Our target is an N-acetyltransferase from an unclassified Campylobacter, or possibly one domain of it. The site we are looking at spans the face of a helix, some neighboring strands and nearby loops.

Here is the target: MGEKIHFNTDKASIVFESKRTYARLLTQSDFKALHEILSDERVMYNWGHGFSEAESKEWLLFQMQCFKLDGFCKFGVFNKTSQALMGCVGLNYEFIRLNNAFKERIVELGYIFSTQFWGQNYAFESTKACCEYAFNILNLKQIYALISADNTASIKLAKKLGMQEIGKNTLEKNELVFKLEHTKEK

And here is the starting design, a 91-residue minibinder: RDEERERRLREALKKIEEKLSEKGIPFSALIQEYVFKFMRRAFDDDDDDDDDDELIFMEKNKERFLQYMQVFVDPEGAEIVYEIIKEVLSE

Structure prediction before any mutation:
């Protein structure tokens, strides 16, 4: 009875993929696996708490609405071998203000991964694929990462992706702004 | 100055929660965080203010805000939340 769940994952189109992972839209059938990830306070450190079931449901609905309105959102990231939901990687609109300049709307890259998959380069692999998707499929010219100055792991990841620190977001407390520009050849 | 702006925003959020409670509209932690971020971006009036940045931001983003919020509280509730934010930020 509980063994049939994985056969229905083929209905959602793959949005981007890497060597070991693929990304697709989350659906209601992913909720239990998603909630296990979002309820972990270590994973949700930047939100200040692990999510309740109600909060996880609201988050999922919010991402579905983002995709409907914007054409992108946080996607579910799955292991190609086990088909397990590993986390989320994606893009959202956000606002920043650099050095008291104008408020500007940017596309932010973000990720959330289950602790089971930390330290195995999955976050880098999947976020790199997301950057390529953003540049080559969505035709974005640049993307950003907004990272608490306390979050050394995310800062290291942003630098490994080739992102450049360009300042602080004065709309938020203690938030660094990183930028990655798409460079086309020929 | 950043401390004062943060205090004003938290005070505004508390007023919004009270007004929503009076109308029987639920205000979950995730919705509160979204409202707080929305206000923070709109409420920034430090300097170089080209007139009413917060009002201009709110009007430009009203339809998106309503579309997102109505997923959580229904269309009528979303309008009520938006108008309460506008009311509190205009104080």
């Amino acid at each position: 009875m509980g063994e049939k769940i994985h056969f229905n994952t083929d209905k959602a189109s793959i949005v981007f993929e890497s060597k070991r992972t693929y990304a697709r839209l989350l659906t209601q059938s992913d909720f239990k696996a998603l909630h296990e990830i979002l309820s972990d306070e270590r994973v949700m450190y930047n939100w200040g708490h692990g999510f309740s079931e109600a909060e996880s449901k609201e988050w999922l609905l919010f991402q579905m609405q983002c995709f409907k309105l914007d054409g992108f959102c946080k996607f579910g990231v799955f292991n190609k071998t086990s088909q397990a939901l590993m986390g989320c990687v994606g893009l959202n609109y956000e606002f920043i203000r650099l050095n008291n300049a104008f408020k500007e709307r940017i596309v932010e890259l973000g990720y959330i991964f289950s602790t089971q998959f930390w330290g195995q380069n999955y976050a880098f692999e999947s976020t790199k694929a997301c950057c390529e998707y953003a540049f080559n499929i969505l035709n974005l010219k640049q993307i950003y990462a907004l990272i608490s100055a306390d979050n050394t792991a995310s800062i290291k990841l942003a630098k490994k992706l080739g992102m450049q620190e360009i300042g602080k977001n004065t709309l938020e407390k203690n938030e660094l702004v990183f930028k990655l520009e798409h460079t086309k050849e020929k | 100055r950043d401390e004062e702006r943060e205090r004003r925003l938290r005070e505004a959020l508390k007023k919004i929660e009270e007004k929503l409670s009076e109308k029987g509209i639920p205000f979950s932690a995730l919705i509160q965080e979204y409202v707080f971020k929305f206000m923070r971006r709109a409420f920034d009036d430090d300097d170089d203010d080209d007139d009413d940045d917060e009002l201009i931001f709110m009007e430009k983003n009203k339809e998106r805000f309503l579309q997102y919020m109505q997923v959580f509280v229904d269309p009528e509730g979303a309008e009520i939340v938006y108008e309460i934010i506008k009311e509190v930020l205009s104080e």

On the target, the helix offers nonpolar W59, L61, F62 and L69 between acidic E58 and D70. The strands set F95 among charged E94, R97, K103 and R105, and a loop adds T170, L171 and E172. Every structure and outcome here is a computational prediction, and nothing comes from an assay. Each candidate makes its swaps on the running best, initially the starting design, and they carry forward only if it ranks higher.

## Candidate 1

The predicted effect of A29N on binding is unfavorable. In the binder's second helix, A29 only grazes target E55. Asparagine may suit that helix less well than alanine, but the variant has no reliable bound pose to inspect.

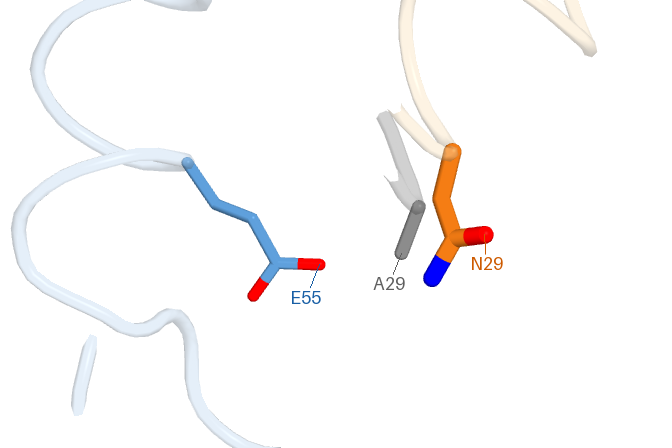
A29N beside target E55, with the old side chain gray, the new one orange and the target residue blue. Each close-up shows one of several predicted models, with close polar atoms joined by dashes; some don't hold up in repeat predictions, and the text doesn't count them.

## Candidate 2

The A29N+Y68K variant is predicted to bind less tightly than the running best. Binder Y68, in the third helix, rests against target F62, Q65, C66 and L69 and hydrogen-bonds to D70. Lysine gives up that ring, but its contacts are uncertain, and A29N already loses on its own.

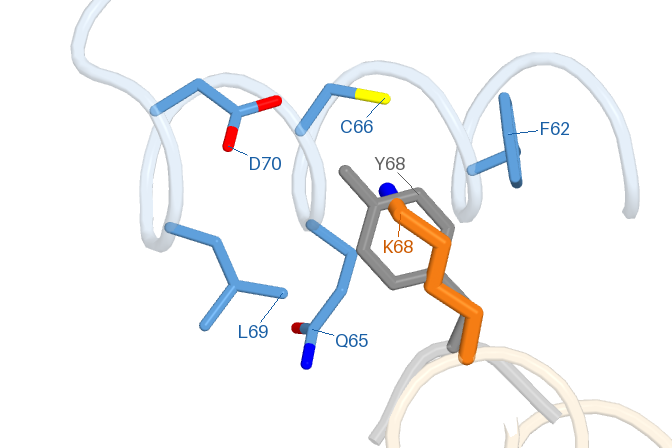
Y68K overlaid on the earlier pose, with target F62, Q65, C66, L69 and D70.

## Candidate 3

Benchmarked against the running best, P75K ranks lower for predicted binding. P75, in the binder's fourth helix, has no lasting contact with the target, and the variant cannot be placed confidently. The contacts leave this loss unexplained.

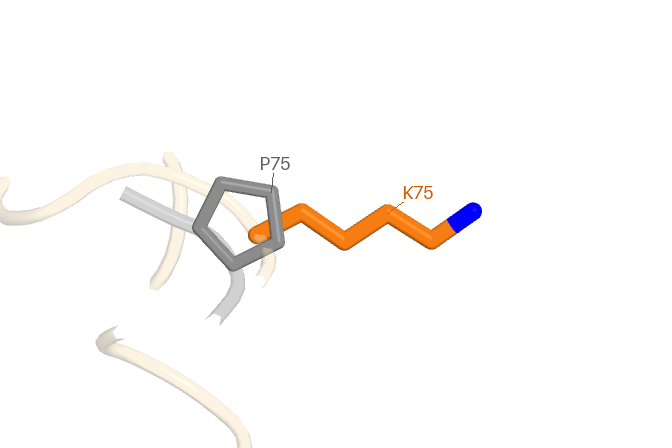
P75K, with no target residue close enough to draw.

## Candidate 4

As far as modelled binding goes, L30G+R40S+F72K is detrimental. From the binder's second helix, L30 nestles among target W47, F51, E55, E58 and W59, while R40 lies against target L171 and forms a salt bridge with E172. From the third, F72 meets target E58 and F62. The swaps strip away nonpolar bulk and a charge pair together, and no dependable pose remains, so we cannot apportion blame.

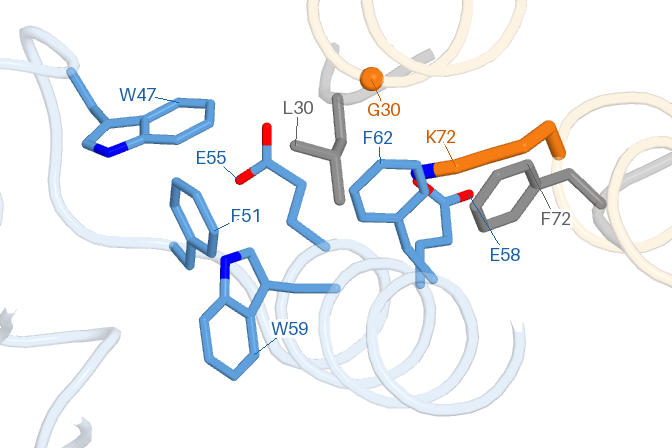
F72K and L30G among target W47, F51, E55, E58, W59 and F62.

## Candidate 5

For D2R+F72Y, the expected strength of binding shrinks. D2, in the binder's first helix, makes no steady contact, whereas F72 leans on target E58 and F62. An added hydroxyl might sit poorly there, though the new pose is uncertain and two things have changed.

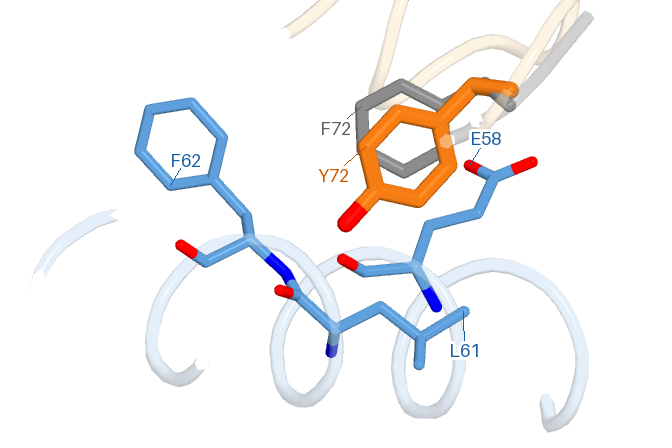
F72Y overlaid on the earlier pose, near target E58, L61 and F62.

## Candidate 6

Consider Y82H. Relative to the running best, computed affinity is lowered. Y82 sits in the binder's fourth helix without a persistent target partner, and histidine yields no trustworthy pose. The interface offers no explanation.

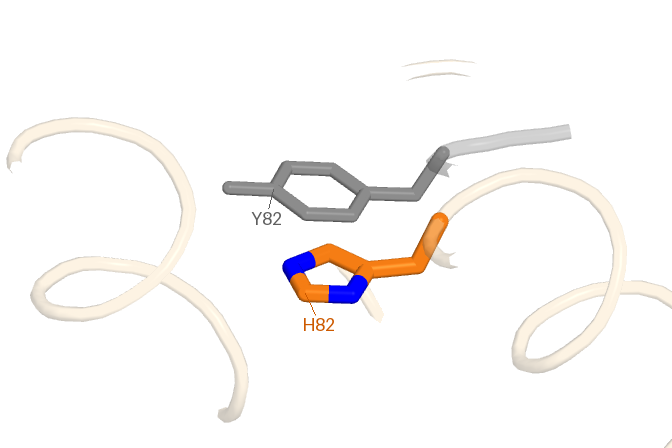
Y82H, with no target residue near enough to show.

## Candidate 7

L30G+R41L has an unfavorable effect on predicted binding. Glycine again removes the leucine that reaches target W47, F51 and W59. Binder R41, in the second helix, pairs with target E94, touches F95 and makes a backbone hydrogen bond to K103. We cannot tell which contacts survive, though L30G now appears in two losing candidates.

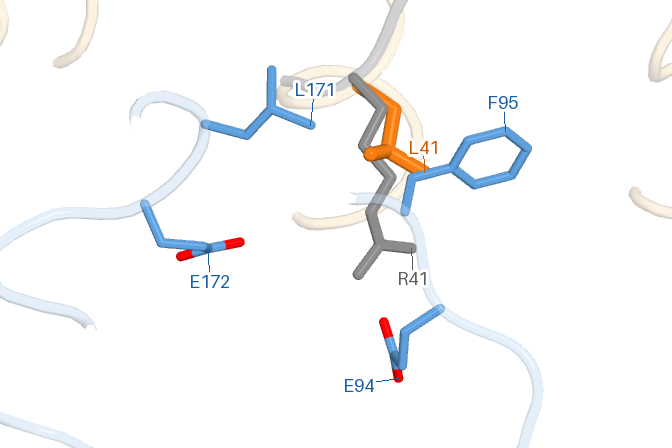
R41L overlaid on the earlier pose, with target E94, F95, L171 and E172.

## Candidate 8

The R41K+A42V+R64F variant is expected to bind less tightly than the running best. Lysine keeps the positive charge facing target E94, and valine adds bulk where binder A42 just brushes target K103. In the binder's third helix, phenylalanine removes R64's like-charge encounter with target R105, but also its salt bridge to target D70. Without a reliable pose, any of the three could be responsible.

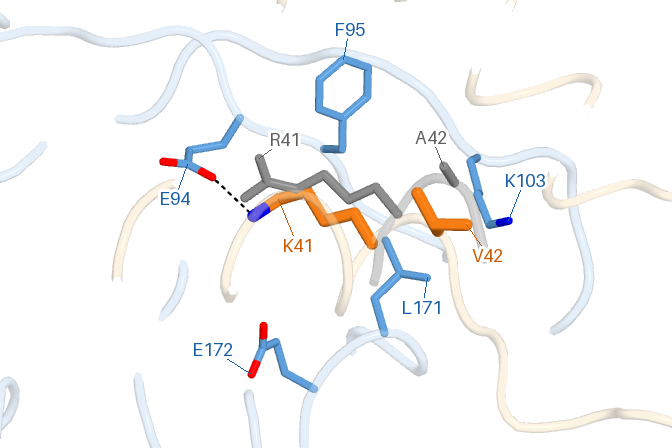
R41K and A42V near target E94, F95, K103, L171 and E172.

## Candidate 9

Set against the running best, R5Y+R41A ranks higher for predicted binding. In the binder's first helix, R5 skims target T170, and Y5 has no steady partner. Binder A41 gives up the salt bridge to target E94, yet keeps the packing against F95 and the backbone hydrogen bond to K103. Its neighbor A42 gains a backbone hydrogen bond to target K103 too. Perhaps the smaller side chain lets the helix settle against the strand, although neither swap is tested alone. Both carry forward.

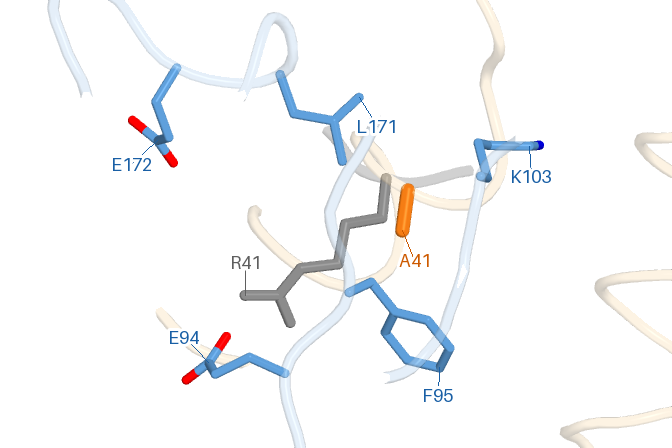
R41A with target E94, F95, K103, L171 and E172.

## Candidate 10

Where predicted binding is concerned, K37Y+R64L+F72D is strongly detrimental. Binder K37, in the second helix, pairs with target E94, and binder R64 with target D70; neither replacement can make a salt bridge. Binder F72 now lies against target L61 and F62, a plausibly poor home for a charged aspartate. No credible pose emerges to help separate these costs.

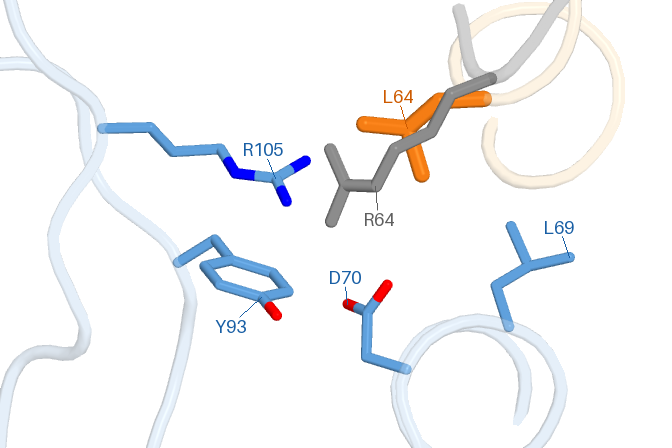
R64L overlaid on the earlier pose, beside target L69, D70, Y93 and R105.

## Candidate 11

With F72Y alone, the computed strength of binding shrinks sharply. Phenylalanine fits against target L61 and F62, while the tyrosine variant cannot be positioned reliably. The only difference is a hydroxyl, which suggests that this nonpolar patch lacks either room or a hydrogen-bond partner for it.

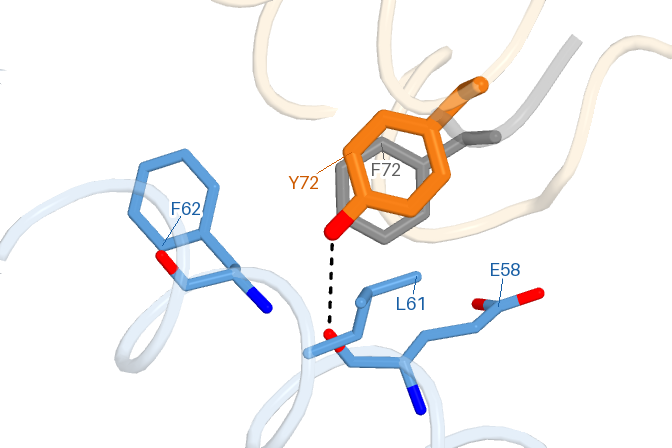
F72Y next to target E58, L61 and F62.

## Candidate 12

Now consider R40K+D45G+F72Y. Predicted affinity falls far below that of the running best. Binder R40 engages target L171 and E172, and D45, in a binder loop, lightly touches target R97. The new contacts are uncertain, but F72Y causes a large loss by itself, so we learn little about its companions.

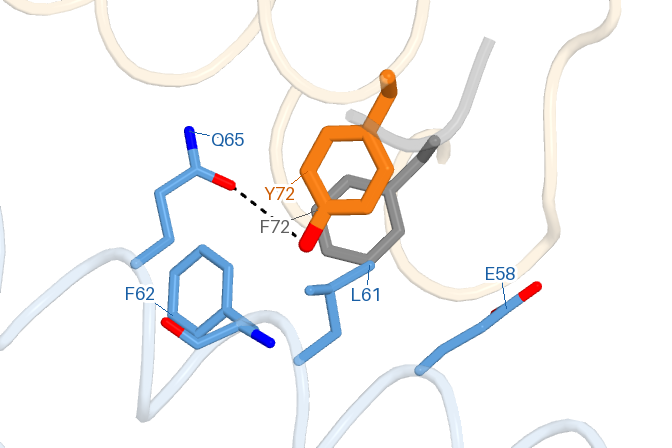
F72Y with target E58, L61, F62 and Q65.

## Candidate 13

The modelled effect of Y68R on binding is highly unfavorable. You might expect arginine to pair with target D70, the tyrosine's hydrogen-bond partner, but no convincing pose appears. A flexible, charged side chain is probably a poor substitute for a ring against target F62, C66 and L69, a reading that also fits the earlier lysine.

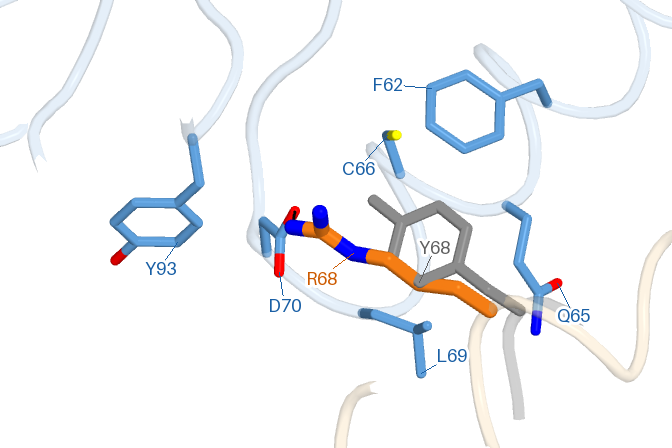
Y68R among target F62, Q65, C66, L69, D70 and Y93.

## Candidate 14

The V71L variant is predicted to hold the target less tightly than the running best. V71, in the binder's third helix, sits against target L61 and Q65. Leucine is also nonpolar but longer, so crowding is a reasonable guess, with no firm pose to confirm it.

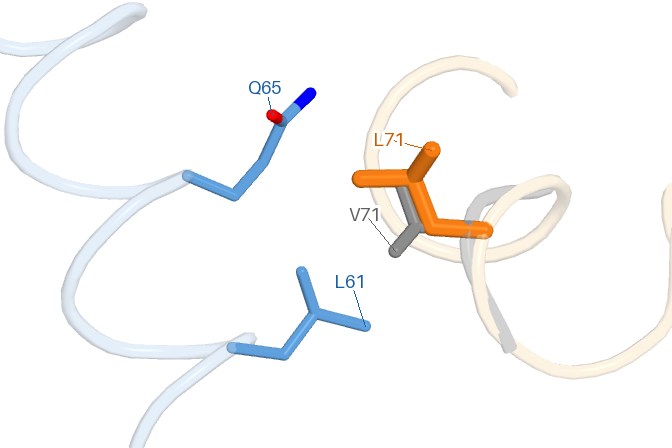
V71L beside target L61 and Q65.

## Candidate 15

Compared with the running best, D2R+R40K+D52E ranks higher for computed binding. Binder K40 keeps the packing on target L171 and the salt bridge to E172, but loses arginine's hydrogen bond to the L171 backbone. Binder position 2, previously without a steady partner, now brings arginine near the like-charged target K173. Position 52, in the binder's third helix, has no regular contact before or after. These contacts do not explain the gain, but all three swaps carry forward.

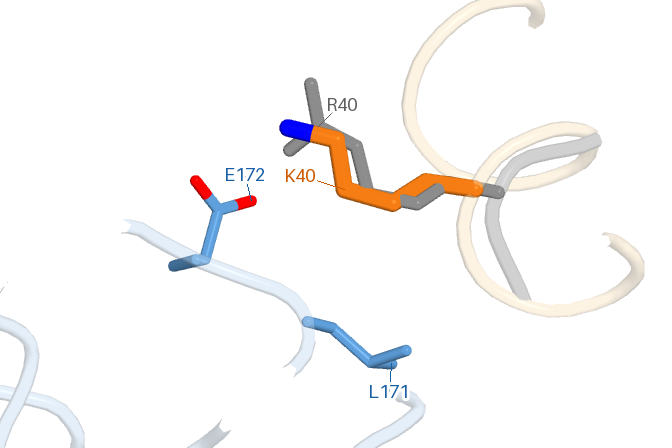
R40K with target L171 and E172.

## Candidate 16

As far as predicted binding goes, Y68F is highly beneficial. Tyrosine touches target F62, C66 and L69 and hydrogen-bonds to D70; phenylalanine forgoes that bond and rests on target F62, Q65 and L69. Elsewhere, binder L30 trades target E55 for F62, binder R64 picks up target L69, and binder R2 hydrogen-bonds to the backbone of target T170. Dropping the hydroxyl may let the whole binder seat better. This swap carries forward.

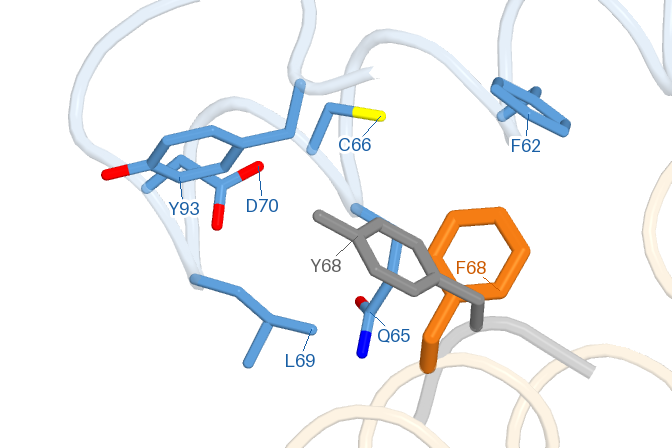
Y68F among target F62, Q65, C66, L69, D70 and Y93.

## What this target wants

The overall best carries D2R+R5Y+R40K+R41A+D52E+Y68F. It ranks far above the start for predicted binding, with a confidently modelled interface.

Here is its sequence: RREEYERRLREALKKIEEKLSEKGIPFSALIQEYVFKFMKAAFDDDDDDDDEDELIFMEKNKERFLQFMQVFVDPEGAEIVYEIIKEVLSE

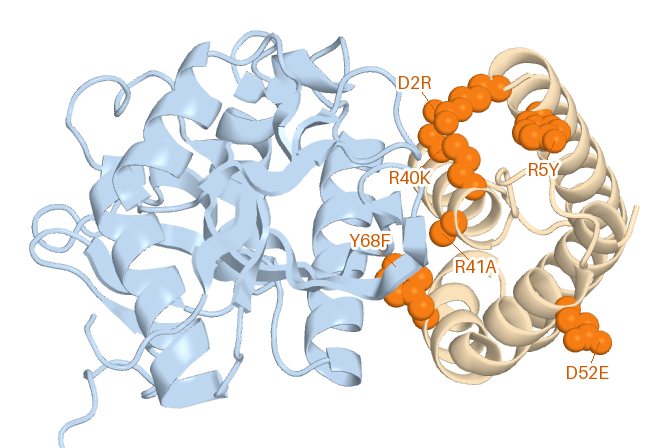
The final complex, with the target pale blue, the binder pale orange and side chains that differ from the start as orange spheres.

The predictions favor a closely fitted nonpolar face against the target helix: phenylalanines at binder positions 68 and 72, valine at 71, and L30 and Y34 joining in around target F62. Along the strands, the favored design has small alanines at 41 and 42, making backbone hydrogen bonds to target K103, while binder F38 and F57 cover target F95.

Around these patches, it pairs opposite charges: binder K40 with target E172, binder D44 and D45 with target R97, and binder R64 with target D70. None of those pairs is tested alone. What the predictions most clearly advise against is a hydroxyl or a charge at binder positions 68 and 72, and the longer leucine at 71.